Biochemist: The target is the redox-sensitive transcriptional activator SoxR from Actinomycetes.

Its sequence is: MRIGELSARTGASRRSLRYYEEQGLLASSRSPSGQRHYEDEHVQRVRLIQAFLAAGLPSGTIAEMTPCMSEPTEDRARRALEIMGRERTRLSEAIDGLAAARDALDHLIEENQAYLSRSADDGP

The starting minibinder is: GRRRRIRQAIRRLRLLLSGLSSDPEYQLQMLRDAAYMALDDDDDDDDDDDDDDDEAERIIDELAADFAENPDDDPEVQRQKVIAAARRMLRILQ

Modelled complex:
């Protein structure tokens, strides 16, 4: 199929599909006329790329999993799980940092609320 | 559709702003991916001198050039540059 049909079937723009190719996530072949040609398996590949991108993975990290996407083996699937686990840990650490910031602000809010209660009790 | 791609790009930029940044190359890749997630097709304007379609790419290219010229910058300085770039991109997409 041509790039326009792949675009229609996946919802990715043609510019996004070219970008995926540049990043090593997607490979096309060439027709005798020199135009990019894709197979049905590339529809599923693009959908998987989109799912990883939606999960927040950078394209360089997705590229590390390209061997598993192309020809899955047990070793490649284990490596893909290690990569995803690393990214999950990175997300968990960011969540913990945000939670710590929220907790610090909660303490400051509590101090201000206590001040307002003392000020109200001291009224005229 | 286009709205979904823009929402996904915005979510990625917000993830970046939340402090996923430990590596300038990782951060730059996150920004580049966000720009290309949001792009519509450019049907016939490759020789157009108007840069409005390319502002997100320009932001990325400027940051990449700055990182290449200043590889030993303080990580907090680099983080502030990434935050500024992400905020500019959010204004373009929103």
């Amino acid at each position: 199929m041509r790039i326009g049909e792949l675009s229609a079937r996946t919802g990715a723009s043609r510019r996004s599909l070219r970008y995926y190719e540049e990043q090593g996530l997607l490979a096309s072949s060439r027709s005798p006329s020199g135009q990019r040609h894709y197979e049905d398996e590339h529809v599923q590949r693009v959908r998987l790329i989109q799912a990883f991108l939606a999960a927040g993975l950078p394209s360089g990290t997705i590229a590390e999993m390209t061997p598993c996407m192309s020809e899955p083996t047990e070793d490649r699937a284990r490596r893909a799980l290690e990569i995803m686990g690393r990214e999950r840990t990175r997300l968990s650490e960011a969540i913990d940092g945000l939670a710590a910031a929220r907790d610090a602000l909660d303490h400051l809010i509590e101090e201000n609320q206590a001040y307002l209660s003392r000020s109200a009790d001291d009224g005229p | 559709g286009r709205r979904r791609r823009i929402r996904q790009a915005i979510r990625r930029l917000r993830l970046l702003l939340s402090g996923l940044s430990s590596d300038p190359e990782y951060q730059l890749q996150m920004l580049r991916d966000a720009a290309y997630m949001a792009l519509d097709d450019d049907d016939d304007d490759d020789d157009d001198d108007d840069d409005d379609d390319d502002e997100a790419e320009r932001i990325i290219d400027e940051l990449a050039a700055d990182f290449a010229e200043n590889p030993d910058d303080d990580p907090e300085v680099q983080r502030q540059k990434v935050i500024a770039a992400a905020r500019r991109m959010l204004r373009i997409l929103q």

All structures and binding effects here are computed, not measured.

In the first trial, what does p.Asp33Ser/p.Tyr36Ile do to the binder?

Structural biologist: The pair is predicted to destabilize the complex severely. In binder helix 2, Asp33 hydrogen-bonds to target Tyr19 and Ser59, while Tyr36 rests against that same tyrosine. The variant cannot be placed reliably, perhaps because smaller side chains leave this patch unsatisfied. The starting design remains the template, meaning the best design so far, on which each trial builds.

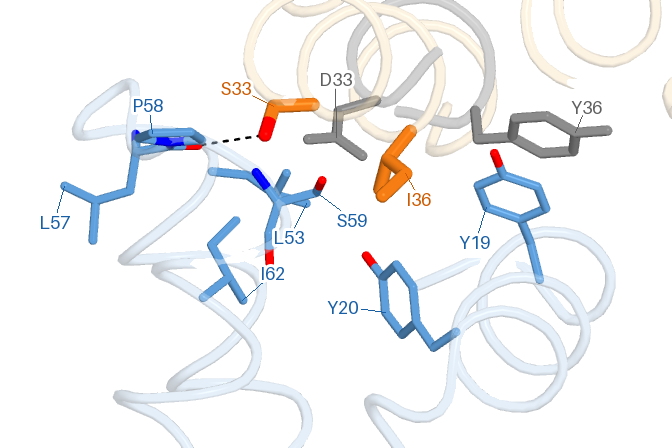
Binder p.Asp33Ser/p.Tyr36Ile, with old side chains gray, new ones orange, and target residues including Tyr19, Leu53 and Ser59 blue. These views use one predicted model apiece and draw its polar contacts as dashes; the text goes by what most predictions agree on, which may be fewer bonds.

Biochemist: What about p.Arg5Gln in helix 1?

Structural biologist: Predicted stability hardly changes. Binder Arg5 hydrogen-bonds to the backbone of target Gly11, which glutamine only grazes, and binder Ser18 gains contact with target Leu98. That hydrogen bond seems dispensable. The template stays as it is.

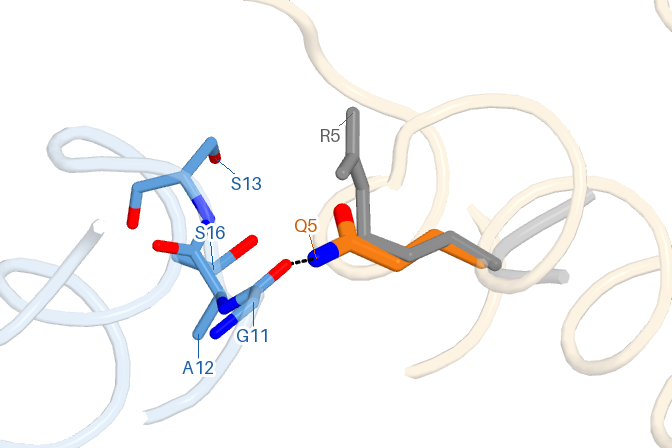
Binder p.Arg5Gln beside target Gly11, Ala12, Ser13 and Ser16.

Biochemist: And p.Leu20Glu, in the loop after helix 1?

Structural biologist: It is predicted to leave the complex about as stable, and is not kept. Leucine lies against target Arg90 and Leu91, whereas glutamate finds no lasting partner. New contacts may compensate: binder Arg12 meets target Gly56, and binder Tyr26 hydrogen-bonds to target Arg90.

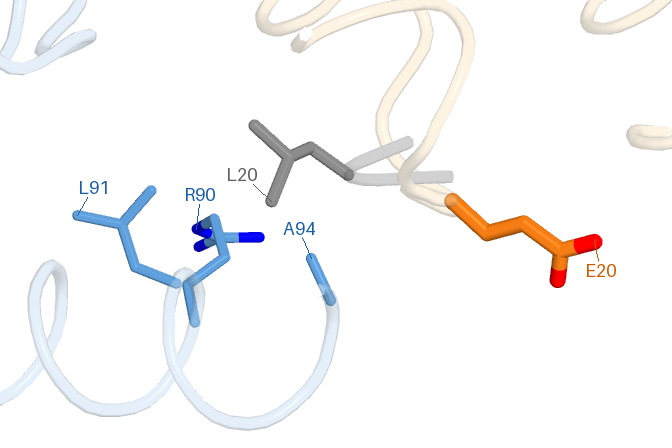
Binder p.Leu20Glu with target Arg90, Leu91 and Ala94.

Biochemist: How does p.Arg12Val/p.Ser22Trp/p.Asp33Asn fare?

Structural biologist: This set is predicted to destabilize the complex greatly, leaving no convincing binding mode. Valine cannot reproduce binder Arg12's hydrogen bonds to the backbone of target Leu53 and Leu57. Asparagine removes the charge facing target Ser59, and tryptophan adds bulk at a loop position with no regular target contact. Any of these could contribute.

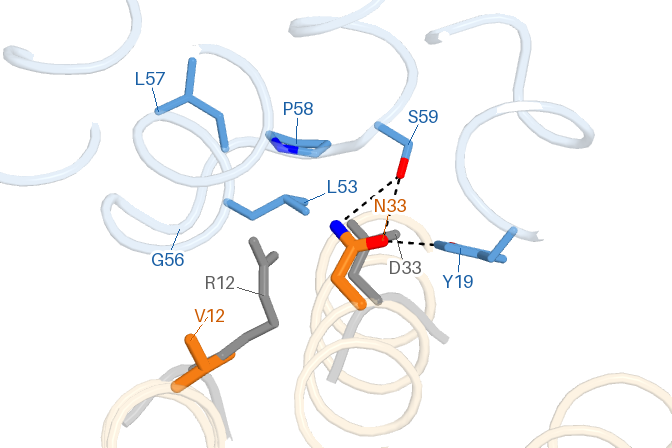
Binder p.Arg12Val/p.Asp33Asn near target Tyr19, Leu53, Leu57 and Ser59.

Biochemist: What happens with p.Leu20Val?

Structural biologist: Valine is predicted to stabilize the complex, and it enters the template. It keeps leucine's contacts with target Arg90 and Leu91 and adds Ala94. A compact, branched side chain may sit more comfortably against this helix, although glutamate's neutral result suggests that packing here is not essential.

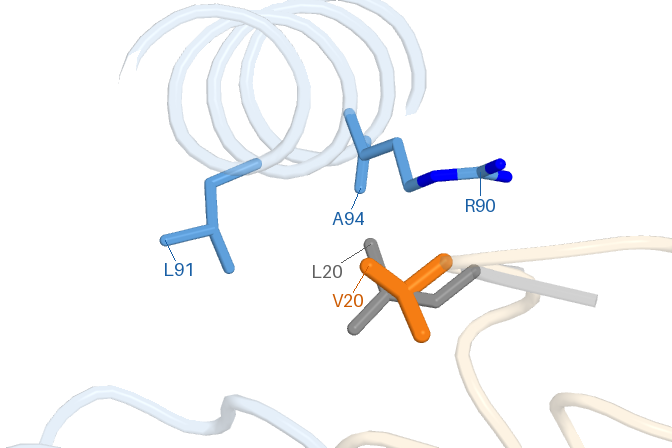
Binder p.Leu20Val with target Arg90, Leu91 and Ala94.

Biochemist: What comes of p.Arg5Gln/p.Asp40Gly?

Structural biologist: Together they are predicted to stabilize the complex, and both carry forward. Before and after, binder position 5 only skims target Gly11, and loop position 40 only skims target Arg15, so the contacts explain little. The glutamine was neutral earlier, which hints that glycine's backbone freedom helps, but that comparison used a different template.

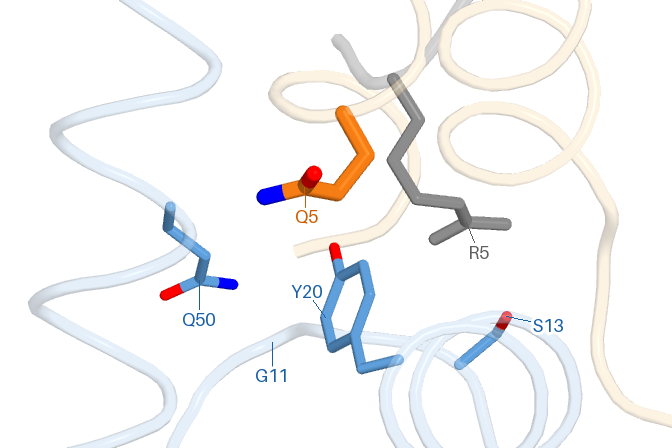
Binder p.Arg5Gln near target Gly11, Ser13, Tyr20 and Gln50.

Biochemist: And p.Ser21Glu/p.Met37Phe/p.Asp46Tyr?

Structural biologist: These are predicted to destabilize the complex sharply, and no dependable arrangement emerges. In the template, binder Ser21 brushes target Arg90, binder Met37 sits against target Leu53, and binder Asp46 forms a salt bridge with target Arg36. A rigid ring might not fit where flexible methionine does, but its effect cannot be separated from the loop mutations.

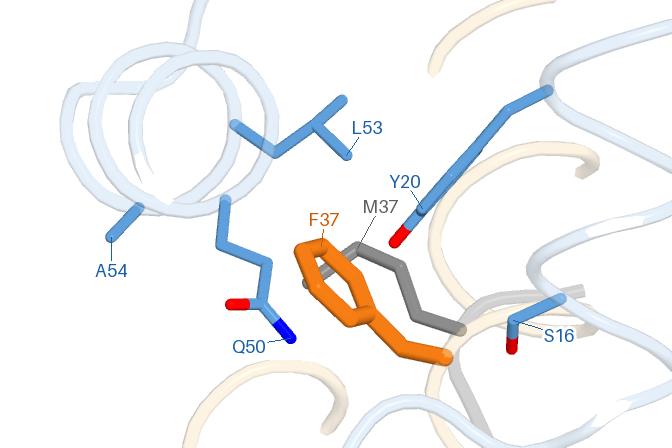
Binder p.Met37Phe among target Tyr20, Gln50, Leu53 and Ala54.

Biochemist: What does p.Asp42Gly/p.Asp46Thr do in the acidic loop?

Structural biologist: It makes no appreciable difference to predicted stability, so the template stands. Binder position 42 loses a faint contact with target Arg15, and position 46 loses its salt bridge to target Arg36. That bridge apparently contributes little, as is common for charge pairs on flexible loops.

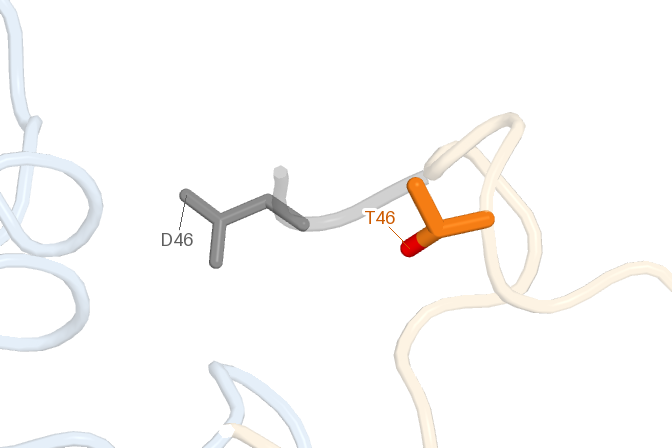
Binder p.Asp46Thr, with the old binder laid onto the new pose and no target residue near enough to draw.

Biochemist: How about p.Tyr36Leu/p.Asp46Leu?

Structural biologist: This pair is predicted to destabilize the complex markedly. Binder Leu36 retains the backbone hydrogen bond to target Ser16 and the packing against Tyr19, and also meets target Arg15. Binder Met30 gains contact with target Pro58, but binder Leu39 loses its backbone hydrogen bond to target Ser13. The Asp46 salt bridge goes too. Since that loss was just tolerated, I suspect the aromatic ring at binder position 36 helps position the following loop.

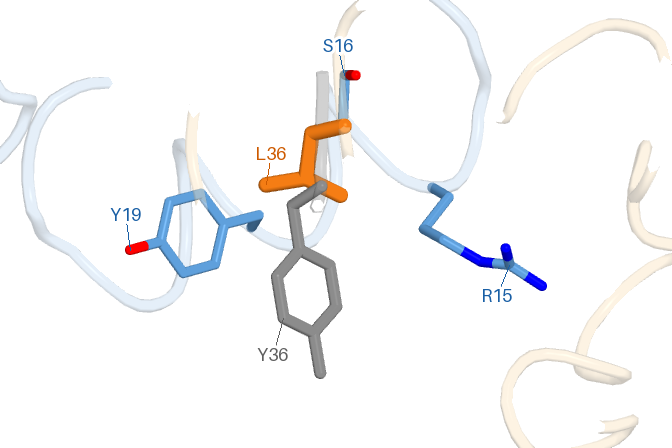
Binder p.Tyr36Leu beside target Arg15, Ser16 and Tyr19.

Biochemist: What is the result of p.Val20Leu/p.Gln29Glu/p.Met30Arg?

Structural biologist: The combination is predicted to destabilize the complex heavily, with no trustworthy placement. It undoes the valine gain and puts charges at two neighbouring helix 2 positions. Binder Gln29 had hydrogen-bonded to target Tyr19 and Ser59, while Met30 lay at the edge of target Gly56 and Pro58. Arginine may suit that uncharged patch poorly, though it is not tested alone.

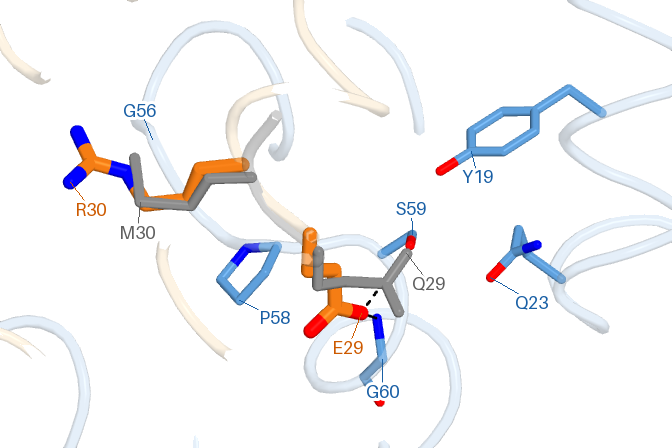
Binder p.Gln29Glu/p.Met30Arg near target Tyr19, Gly56, Pro58 and Ser59.

Biochemist: And p.Asp42Trp?

Structural biologist: The modelled complex is about as stable as before. Aspartate scarcely reaches target Arg15, whereas tryptophan lies against Arg14, Arg15 and Arg18. Aromatic rings often pair well with arginine, but the extra contact brings no evident benefit here, and the mutation is not adopted.

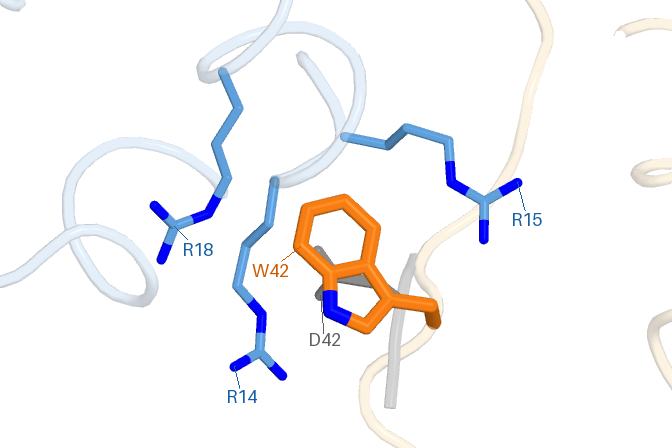
Binder p.Asp42Trp with target Arg14, Arg15 and Arg18.

Biochemist: What follows from p.Gln8Thr/p.Asp33Arg?

Structural biologist: They are predicted to destabilize the complex strongly, leaving the binder's position uncertain. Binder Gln8, in helix 1, only brushes target Gln50 and Ala54. Binder Asp33, however, hydrogen-bonds to target Tyr19 and to both the side chain and backbone of Ser59. Replacing this short, negative acceptor with a long, positive donor seems the likelier cause.

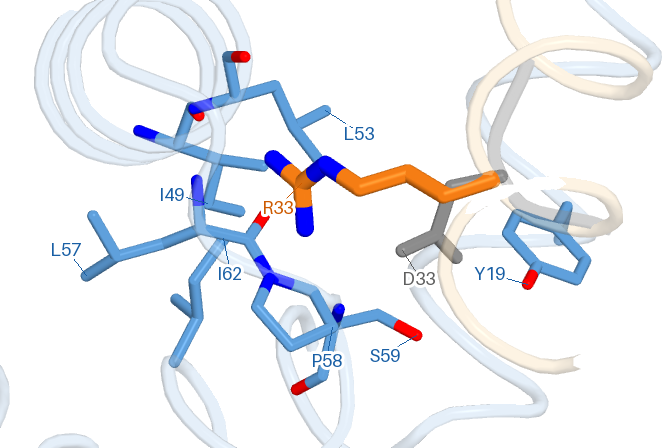
Binder p.Asp33Arg, laid onto the earlier design's pose, near target Tyr19, Leu53 and Ser59.

Biochemist: What about p.Arg12Met/p.Leu15Ile in helix 1?

Structural biologist: This variant is predicted to stabilize the complex and becomes the template. Binder position 12 trades hydrogen bonds to the target backbone for packing against Leu53, and position 15 shifts from target Leu91 to Gly56. Binder Met30 also settles against target Gly56 and Pro58, and binder Gln5 against target Gly11. Nonpolar packing plausibly suits the surface around Leu53, though neither mutation can take sole credit.

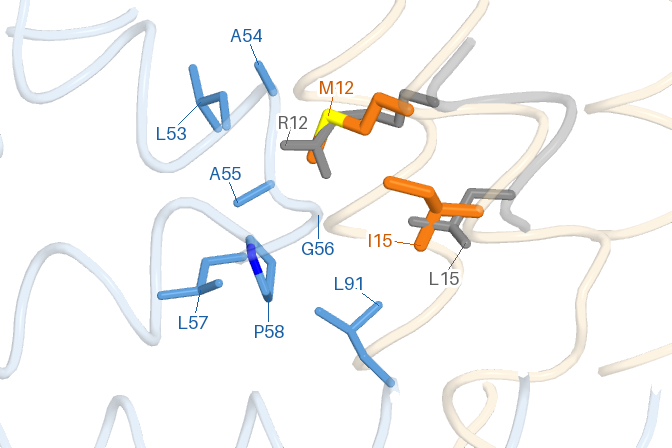
Binder p.Arg12Met/p.Leu15Ile with target Leu53, Gly56, Leu57 and Leu91.

Biochemist: How does p.Met12Trp/p.Tyr26Met/p.Glu57His turn out?

Structural biologist: It is predicted to destabilize the complex substantially. Tryptophan spreads from target Leu53 across Gly56, Leu57 and Pro58, but binder Gln5, Ile15 and Gln29 lose packing. Methionine at 26 keeps target Pro58 while giving up tyrosine's hydrogen bond to Glu87 and contact with Arg90. In binder helix 3, histidine reduces a salt bridge with target Arg15 to a hydrogen bond. These losses may outweigh the added contact.

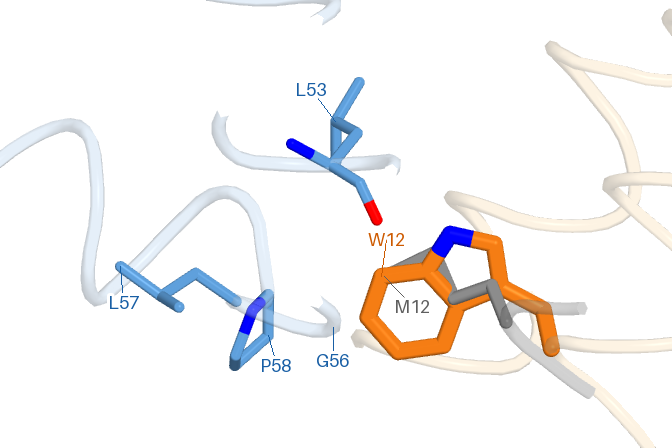
Binder p.Met12Trp beside target Leu53, Gly56, Leu57 and Pro58.

Biochemist: And p.Ile15Leu/p.Gln29Glu?

Structural biologist: Predicted stability is essentially level, and the template is unchanged. Binder Leu15 only grazes target Gly56, where isoleucine packed. Binder Glu29 stays against target Pro58 but hydrogen-bonds to the Gly60 backbone instead of Tyr19 and Ser59. Glutamate is tolerable in this setting, so it may not explain the earlier loss alongside binder Arg30.

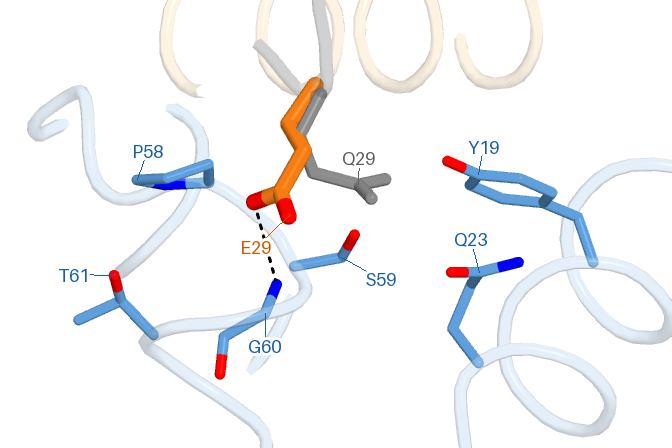
Binder p.Gln29Glu near target Tyr19, Pro58, Ser59 and Gly60.

Biochemist: What does p.Leu28Phe/p.Met30Gln/p.Arg79Ala do?

Structural biologist: The three are predicted to stabilize the complex, and all join the template. Binder positions 28, in helix 2, and 79, in helix 4, have no persistent target contact before or after, and Gln30 touches target Gly56 and Pro58 less than methionine did. Direct contacts therefore do not explain the gain.

The effect may be indirect. Binder Gln29 exchanges target Tyr19 and Ser59 for the Gly60 backbone, binder Arg32 gains a hydrogen bond to target Tyr19, and binder Gln5 gains one to the backbone of target Gly11.

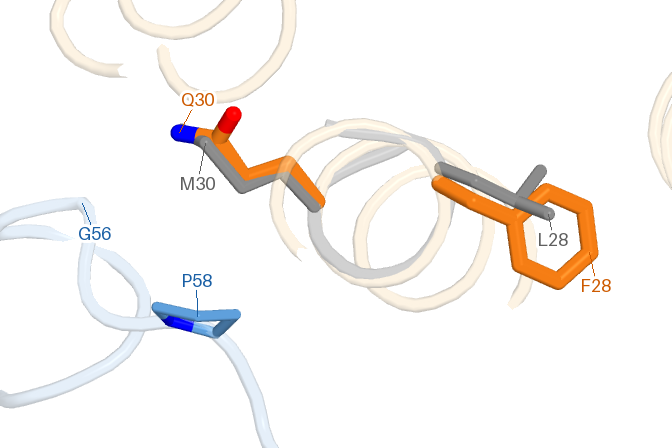
Binder p.Leu28Phe/p.Met30Gln with target Gly56 and Pro58.

Biochemist: What happens with p.Arg32Met/p.Gly40Asp?

Structural biologist: That pair is predicted to destabilize the complex drastically, and no credible bound structure results. Methionine cannot replace binder Arg32's hydrogen bonds to target Tyr19 and Gln23. Binder Gly40 only skims target Ser13 and Arg15, and earlier templates accommodated aspartate there, so losing the arginine is the stronger suspect, though unproven.

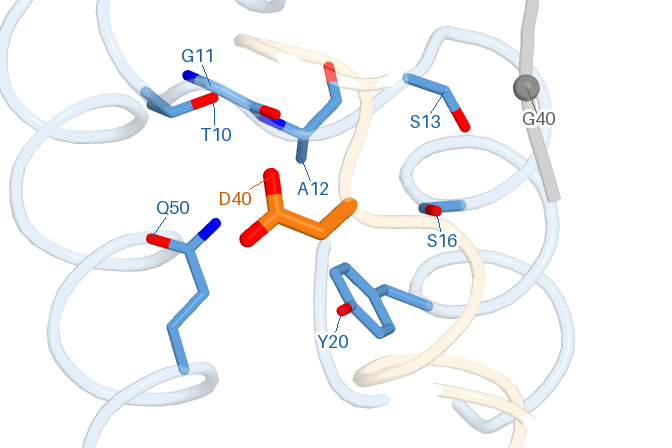
Binder p.Gly40Asp, laid onto the earlier design's pose, near target Gly11, Ser13 and Ser16.

Biochemist: Which design is best overall?

Structural biologist: It is the one carrying p.Arg5Gln/p.Arg12Met/p.Leu15Ile/p.Leu20Val/p.Leu28Phe/p.Met30Gln/p.Asp40Gly/p.Arg79Ala. Together these are predicted to stabilize the complex greatly relative to the start, with a confidently modelled interface.

Its sequence is: GRRRQIRQAIRMLRILLSGVSSDPEYQFQQLRDAAYMALGDDDDDDDDDDDDDDEAERIIDELAADFAENPDDDPEVQAQKVIAAARRMLRILQ

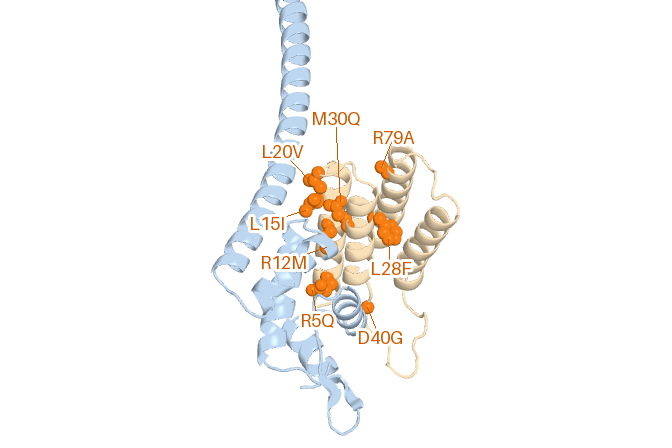
The whole final complex, with the target pale blue, the binder pale orange, and side chains that differ from the start as orange spheres.

Biochemist: So what does this target want from a binder?

Structural biologist: The predictions favor a polar core on binder helix 2, with Asp33 accepting hydrogen bonds from target Tyr19 and Ser59, and Arg32 donating them to target Tyr19 and Gln23. Tyrosines flank it: binder Tyr26 meets target Pro58, Glu87 and Arg90, and binder Tyr36 meets target Tyr19.

Around this core, they favor moderately sized nonpolar side chains, with binder Met12 and Met37 on target Leu53, binder Ile15 on target Gly56, and binder Val20 on target Leu91. Acidic binder residues Asp41 and Glu57 pair with target Arg14 and Arg15, respectively, and glycine seems to suit binder position 40.

The predictions argue against replacing binder Asp33 or Tyr36, and more tentatively Arg32, Tyr26, Met37 or Glu57, although all those replacements came with other mutations. They also give no reason to add bulk merely for contact: tryptophan touches more of the target at binder positions 12 and 42, yet neither variant improves predicted binding.